The binder, a nanobody, covered a largely polar surface of the secondary thiamine-phosphate synthase enzyme, made up of an arginine-rich loop, neighbouring loops and strands, and a short helical stretch.

Target sequence: MHYEFTVSTKSSEELIDITNNVEEVVQKSDTREGVCIVYIPHATAGIILNESADPNIKRDFLSALDRVIPRHAGYLHDRIDNNAHAHIKSAIVGSSVTIPLSDGHLGLGTWQAVMLCEFDGPRSRRRVVIKIIPASA

Starting binder: QVQLQESGGGLVQAGGSLRLSCAASGISISDFDLAWYRQTPGKQRERIAIITDTRVTNYVDSVKGRFTISRDDAKNTMYLQMNSLIPEDTAVYYCNLDYEDGRRDLDFWGRGTQVTVSS

This is the structural model for those sequences.
Amino acid sequence: MHYEFTVSTKSSEELIDITNNVEEVVQKSDTREGVCIVYIPHATAGIILNESADPNIKRDFLSALDRVIPRHAGYLHDRIDNNAHAHIKSAIVGSSVTIPLSDGHLGLGTWQAVMLCEFDGPRSRRRVVIKIIPASA
Amino acid sequence: QVQLQESGGGLVQAGGSLRLSCAASGISISDFDLAWYRQTPGKQRERIAIITDTRVTNYVDSVKGRFTISRDDAKNTMYLQMNSLIPEDTAVYYCNLDYEDGRRDLDFWGRGTQVTVSS
Repeated sequence: MHYEFTVSTKSSEELIDITNNVEEVVQKSDTREGVCIVYIPHATAGIILNESADPNIKRDFLSALDRVIPRHAGYLHDRIDNNAHAHIKSAIVGSSVTIPLSDGHLGLGTWQAVMLCEFDGPRSRRRVVIKIIPASA
Repeated sequence: QVQLQESGGGLVQAGGSLRLSCAASGISISDFDLAWYRQTPGKQRERIAIITDTRVTNYVDSVKGRFTISRDDAKNTMYLQMNSLIPEDTAVYYCNLDYEDGRRDLDFWGRGTQVTVSS
């Protein structure tokens, strides 16, 4: 089963909690058991499962990643689009997460949220692709 | 054929103001995120202001509070109001239209207009 939605981002870099959007898709699919794949088809955005409840985790994530992969560190791609850091951050973070479905819900741990990572924003049309694979009856 | 025509550049004294315009033809700007970039010799081109098709704006710190990006989709034109200009604002300024949704990637650039701020 295939679903999509879009997310608008407002900052150069940010983490957006999309857990509720994904749960709504799971509810719409009427799938109780299976696998939910969340995929980000963008070269400058990514996706993680981590804590959203404390906003400091989001700030620390972005600041730590920027310390390791600074915006202006002599990258050759910066001669074209001036966003090489965003491409590298996206590749390291990854483009997908795989989440078990249990009892019609995402099988997330208590402190896990599904978060889209924006590294080259603001963007009007960050696309999120969801594939749901039901378990056999 | 898509064309972007910049205007409003030139020579201005420090503390002065300029308004840059970028008129588009051959395409509607309404679905695009719009940006202004600038480039000084020997440096990388830098995005200094953006306005999305949903009207989200963002500025680099060096121009925040002094520059204002706007768009008039009915006139198919974008603008950059530049106030309190300083010599460090001297650069070639480029307008940009960007559309990217994970399937399509469209990117259009103006030819650039020189802005020179004298002390």

All structures and outcomes here were computed, not measured. Numbering runs sequentially along each chain and follows no antibody scheme. Each candidate carried two binder substitutions and was compared with the reference, the best design up to that point.

The first candidate made Asp53His and Val56Lys in CDR2. Asp53 had hydrogen-bonded to target Ser124 and paired with target Arg125, while Val56 lay against target Lys10 and Pro122. This form was predicted to grip the target far less tightly, with no reliable pose. Losing an acid and adding a lysine may both have been costly on so basic a surface.

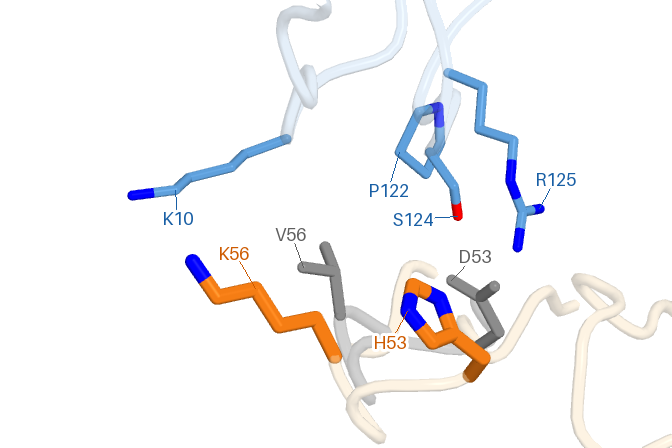
Asp53His and Val56Lys laid onto the earlier pose near target Lys10, Pro122, Ser124 and Arg125, with old side chains gray, new ones orange and target residues blue. In every panel, a dashed line is a polar contact in that particular model; a bond that most other predictions lack is treated as absent in the text.

Asp33Gly in CDR1 and Asp98Tyr in CDR3 replaced a hydrogen-bond partner of target Ser124 and a salt-bridge partner of target Arg123. With these adopted, modelled binding was far looser. No dependable placement emerged, plausibly because two acids facing the loop were removed together.

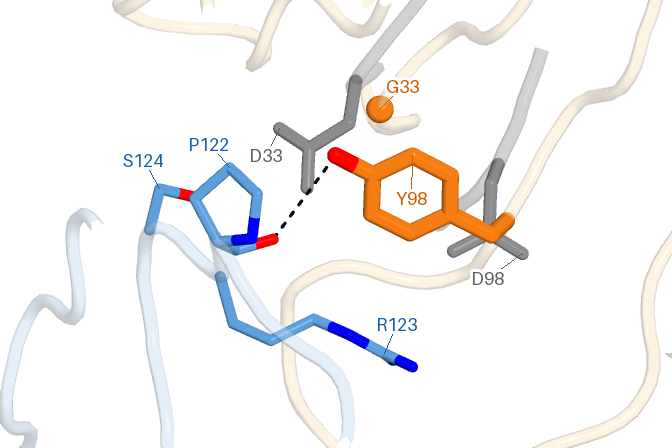
Asp33Gly and Asp98Tyr near target Pro122, Arg123 and Ser124.

Next came Asp31Glu in CDR1, where the backbone bonded to target Arg125, and Asn58Asp in CDR2, which rested on target Pro122. Predicted affinity held about level. Both contacts survived, as suits a backbone bond and a replacement of similar shape. The original residues stayed.

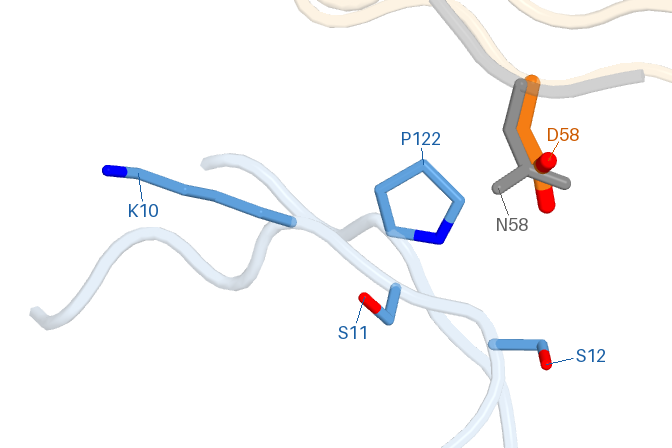
Asn58Asp near target Lys10, Ser11, Ser12 and Pro122.

Glu100Gln and Gly102Met altered CDR3. Glu100 had engaged target His42 and Arg126, and the Gly102 backbone bonded to target Arg127. Here the binder was expected to bind far more loosely, and its position was uncertain. Lost charge or added bulk could have been responsible.

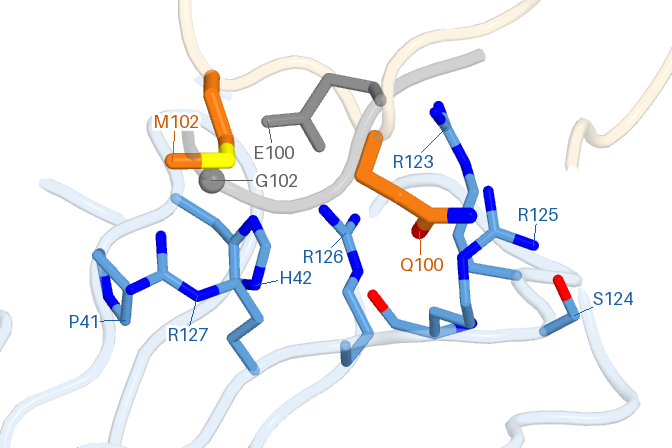
Glu100Gln and Gly102Met near target His42, Arg126 and Arg127.

Tyr99Trp and Arg103Val changed a CDR3 ring lying on target Arg125 and an arginine that paired with target Glu4 while resting, despite like charge, on target Arg127. Predicted affinity came out far behind the reference, without a credible pose. Valine cannot form a salt bridge, and tryptophan may have fitted poorly.

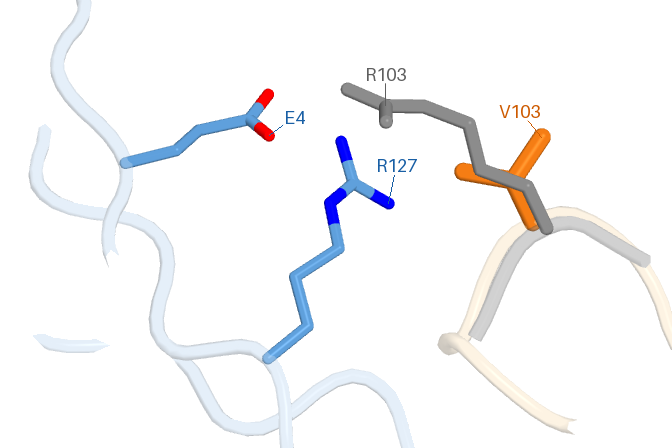
Arg103Val near target Glu4 and Arg127.

Gly102Ala and Arg103Asn replaced both of those neighbours of target Arg127, including the partner of target Glu4. This form was computed to grip far less tightly and found no convincing placement. Besides the lost charge pair, even a methyl group may have restricted the backbone at binder position 102.

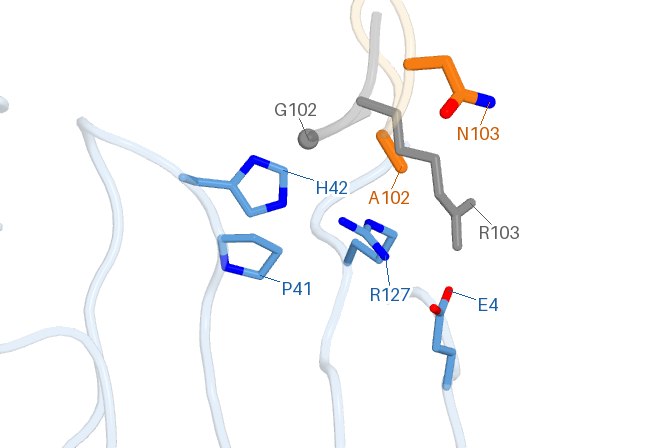
Gly102Ala and Arg103Asn laid onto the earlier pose near target Glu4, Pro41, His42 and Arg127.

Thr52Ser trimmed a CDR2 side chain touching target Pro122, and Gly102Ser altered the residue bonded to target Arg127. With this pair in place, predicted binding was far looser and the pose unresolved. Such modest changes suggested that the threonine's methyl, the glycine's flexibility or both mattered.

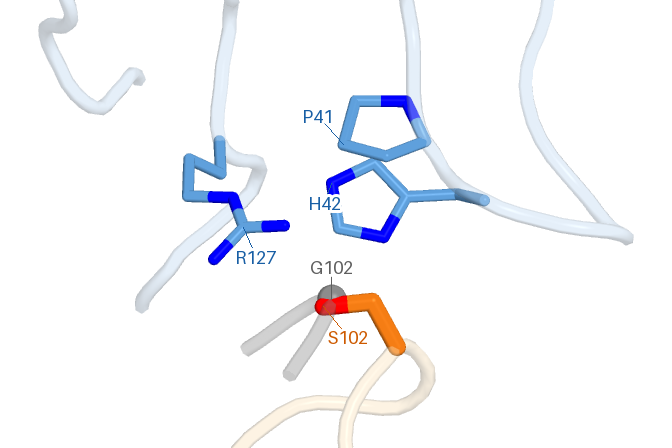
Gly102Ser near target Pro41, His42 and Arg127.

Asp33Pro and Tyr99Trp changed contacts with target Ser124 and Arg125, respectively. Modelled affinity fell sharply, leaving no trustworthy pose. Proline lacks aspartate's bonding side chain and could have distorted CDR1, though tryptophan's share remained unknown.

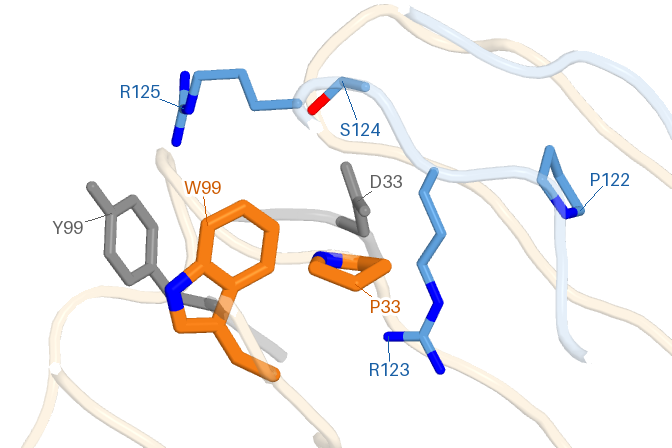
Asp33Pro and Tyr99Trp near target Pro122, Arg123, Ser124 and Arg125.

Asp98Ile replaced the acid paired with target Arg123, and Asp101Ala a CDR3 residue that lay on target Arg125 and bonded through its backbone to target Arg127. This candidate was predicted to bind more loosely. Ile98 only grazed its arginine, Ala101 made no lasting contact, and binder Tyr99 and Gly102 lost theirs. Binder framework Arg47 gained a salt bridge to target Asp120, which apparently could not offset the loosened CDR3.

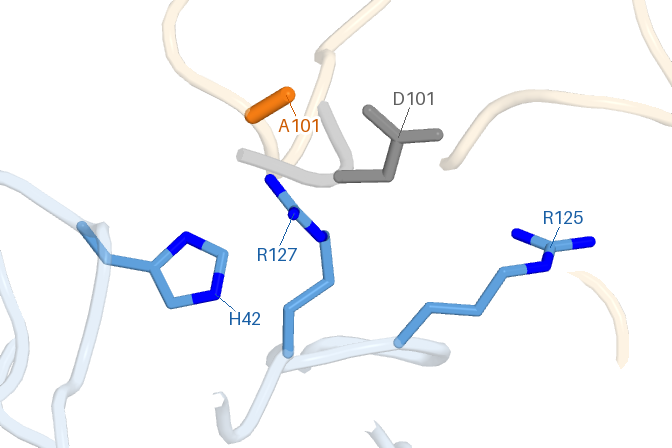
Asp101Ala near target His42, Arg125 and Arg127.

Glu100His and Arg103Asp changed the salt-bridge partners of target Arg126 and Glu4, respectively. Set against the reference, computed affinity lagged far behind, and no pose was secure. Both charge pairs were probably lost, and the new aspartate may have repelled target Glu4.

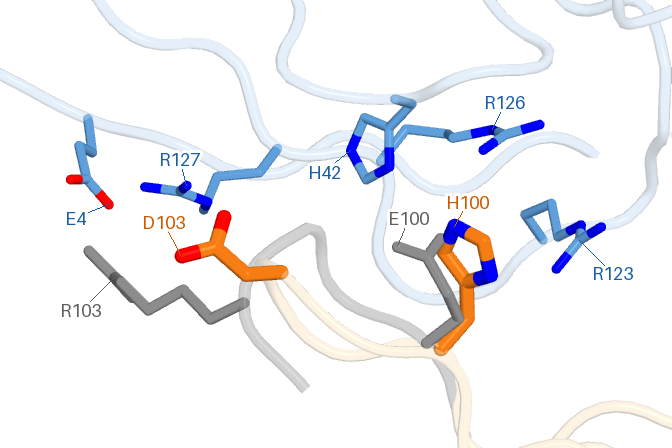
Glu100His and Arg103Asp laid onto the earlier pose near target Glu4, His42, Arg126 and Arg127.

Asp31Tyr and Gly102Pro altered residues whose backbones bonded to target Arg125 and Arg127. This form was expected to grip far less tightly and could not be placed reliably. Proline's rigidity was a likely cause, although the bulky tyrosine could have contributed.

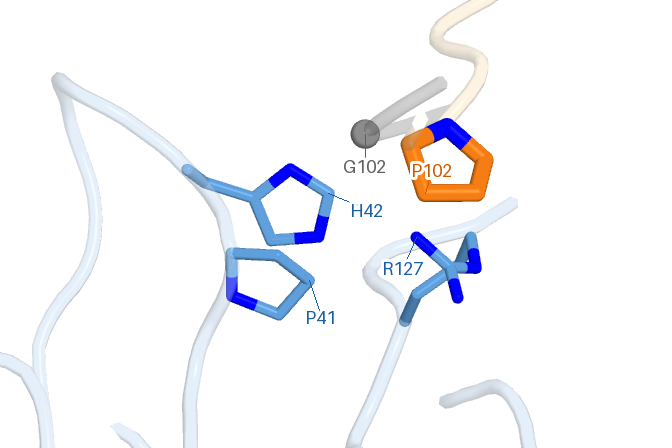
Gly102Pro near target Pro41, His42 and Arg127.

Ile50Thr and Asp53Ala changed CDR2 contacts with target Pro122 and with target Ser124 and Arg125, respectively. Once they were introduced, modelled binding became far looser, with no settled pose. Threonine offers proline less nonpolar surface, and alanine has no side-chain hydrogen bond to give, so either could have mattered.

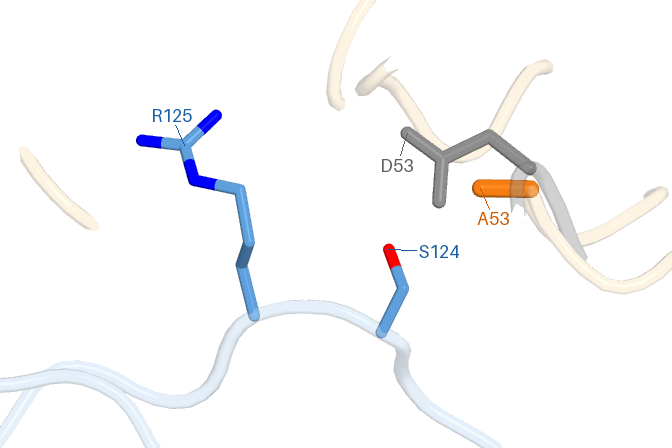
Asp53Ala near target Ser124 and Arg125.

Glu100Lys and Asp101Asn replaced adjacent acids, the first engaging target His42 and Arg126, the second target Arg125 and Arg127. Predicted affinity dropped steeply, and the placement was unreliable. A more positive CDR3 would plausibly be repelled by these arginines.

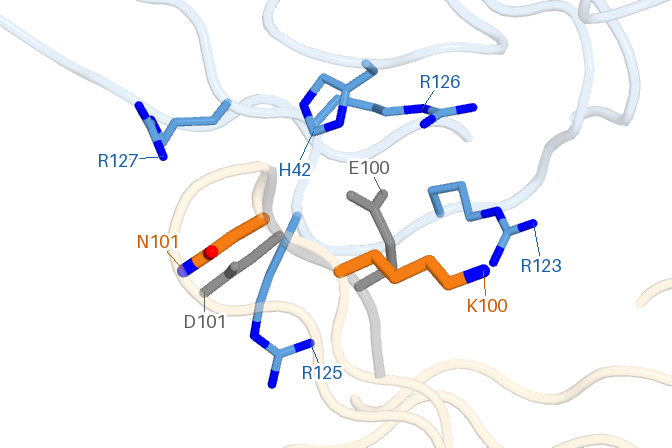
Glu100Lys and Asp101Asn near target His42, Arg125, Arg126 and Arg127.

Asp31Asn and Arg103Ser changed the residue bonded to target Arg125 and the one spanning target Glu4 and Arg127. This binder was computed to bind more loosely. Asn31 kept the backbone bond, but Ser103 merely brushed the arginine, and binder Glu100 lost target His42 while pairing with target Arg123. The missing salt bridge to target Glu4 was a likely cost.

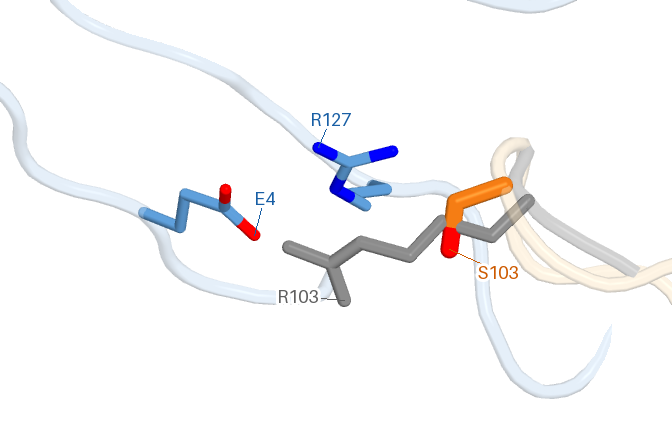
Arg103Ser near target Glu4 and Arg127.

Asp33Glu lengthened the acid bonded to target Ser124, and Glu100Asp shortened the one engaging target His42 and Arg126. Predicted affinity came out ahead, and this candidate became the reference. Glu33 bonded to both the side chain and backbone of target Ser124, and lay against target Arg123 in a salt bridge. Asp100 made only glancing contacts, while binder Asp101 gained a salt bridge to target Arg127 and binder Gly102 lost its bond there. Glutamate's longer reach may explain the gain, though neither substitution was tested alone.

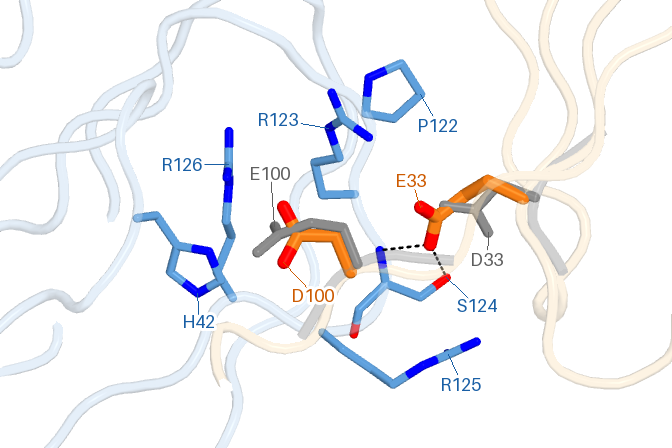
Asp33Glu and Glu100Asp near target His42, Arg123, Ser124 and Arg126.

On that reference, Thr52Ile changed a contact with target Pro122, and Asp101Gly replaced the residue touching target Arg125 and now paired with target Arg127. This form was predicted to grip far less tightly, without a dependable pose. Glycine gave up that pairing, and isoleucine may have crowded the loop.

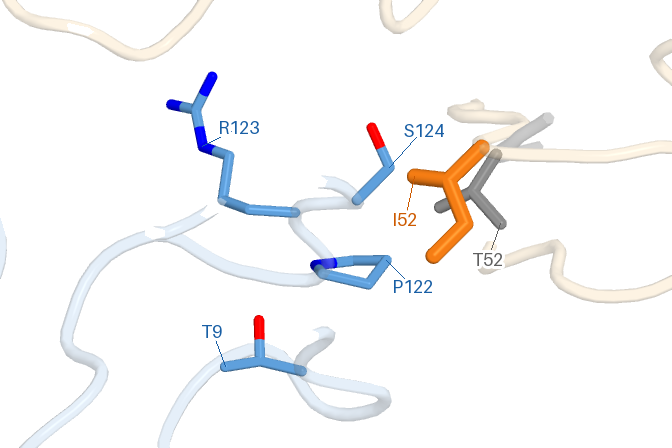
Thr52Ile near target Thr9, Pro122, Arg123 and Ser124.

Asp101Gln and Arg103His replaced the salt-bridge partners of target Arg127 and Glu4, respectively. With them adopted, expected binding was far looser. Gln101 kept its packing and backbone bond, His103 hydrogen-bonded to target Arg127, and binder Asp100 engaged target His42 and Arg126. However, both original salt bridges vanished, as did binder Tyr99's contact. Those losses may have mattered most, though the contacts did not fully explain so large a drop.

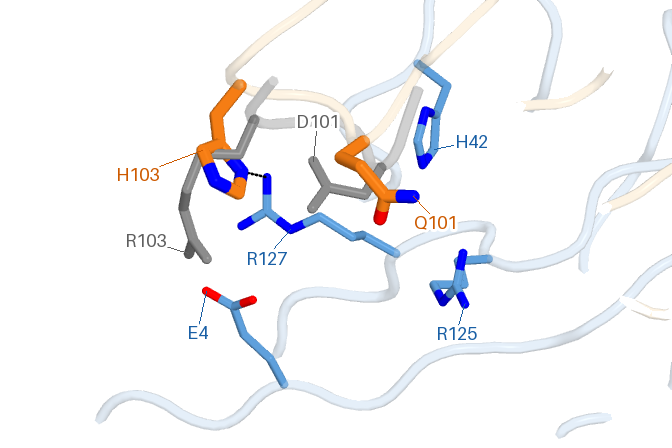
Asp101Gln and Arg103His near target Glu4, His42, Arg125 and Arg127.

Asp53Ser and Thr54Asn changed the CDR2 acid engaging target Ser124 and Arg125 and a neighbour that scarcely reached target Ser124. Predicted affinity increased, and both substitutions were carried forward. Ser53 kept the hydrogen bond without the salt bridge, and Asn54 added a bond to target Ser8. Alongside the histidine and alanine candidates, this suggested that binder position 53 needed a small hydrogen-bonding group more than a charge, though asparagine could have supplied the gain.

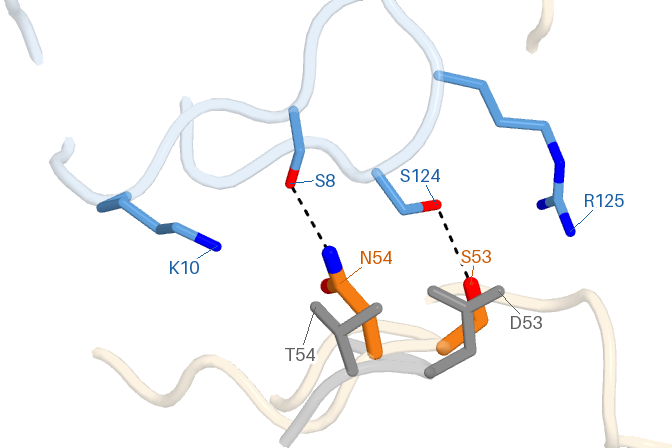
Asp53Ser and Thr54Asn near target Ser8, Lys10, Ser124 and Arg125.

The best design overall combined Asp33Glu, Asp53Ser, Thr54Asn and Glu100Asp. It was predicted to bind far better than the starting binder, although confidence in its interface was only moderate.

Final binder: QVQLQESGGGLVQAGGSLRLSCAASGISISDFELAWYRQTPGKQRERIAIITSNRVTNYVDSVKGRFTISRDDAKNTMYLQMNSLIPEDTAVYYCNLDYDDGRRDLDFWGRGTQVTVSS

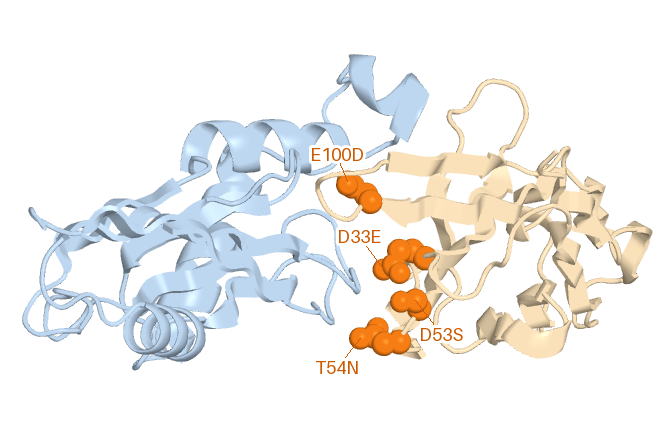
The whole final complex, with the target pale blue, the binder pale orange and the side chains that differ from the start as orange spheres.

The predictions favored a binder built around the target loop from Pro122 to Arg125. Binder Ile50, Thr52, Val56 and Asn58 covered the proline with small to medium side chains. Acids at binder positions 31 and 98 paired with target Arg125 and Arg123, and binder Tyr99 and Asp101 lay against target Arg125. Hydrogen bonds came from the longer acid Glu33 and the small Ser53, both to target Ser124, and from Asn54 to target Ser8. Binder Arg103 supplied a positive charge for target Glu4.

The predictions disfavored adding lysine near this basic surface, removing the acids at binder positions 33, 98, 100 or 101, and replacing binder Tyr99, Gly102 or Arg103. Binder Asp100 and Gly102 made no steady contact in the final model, so their value may have lain in overall charge and loop shape. Because substitutions always came in pairs, each single-position preference remained an inference.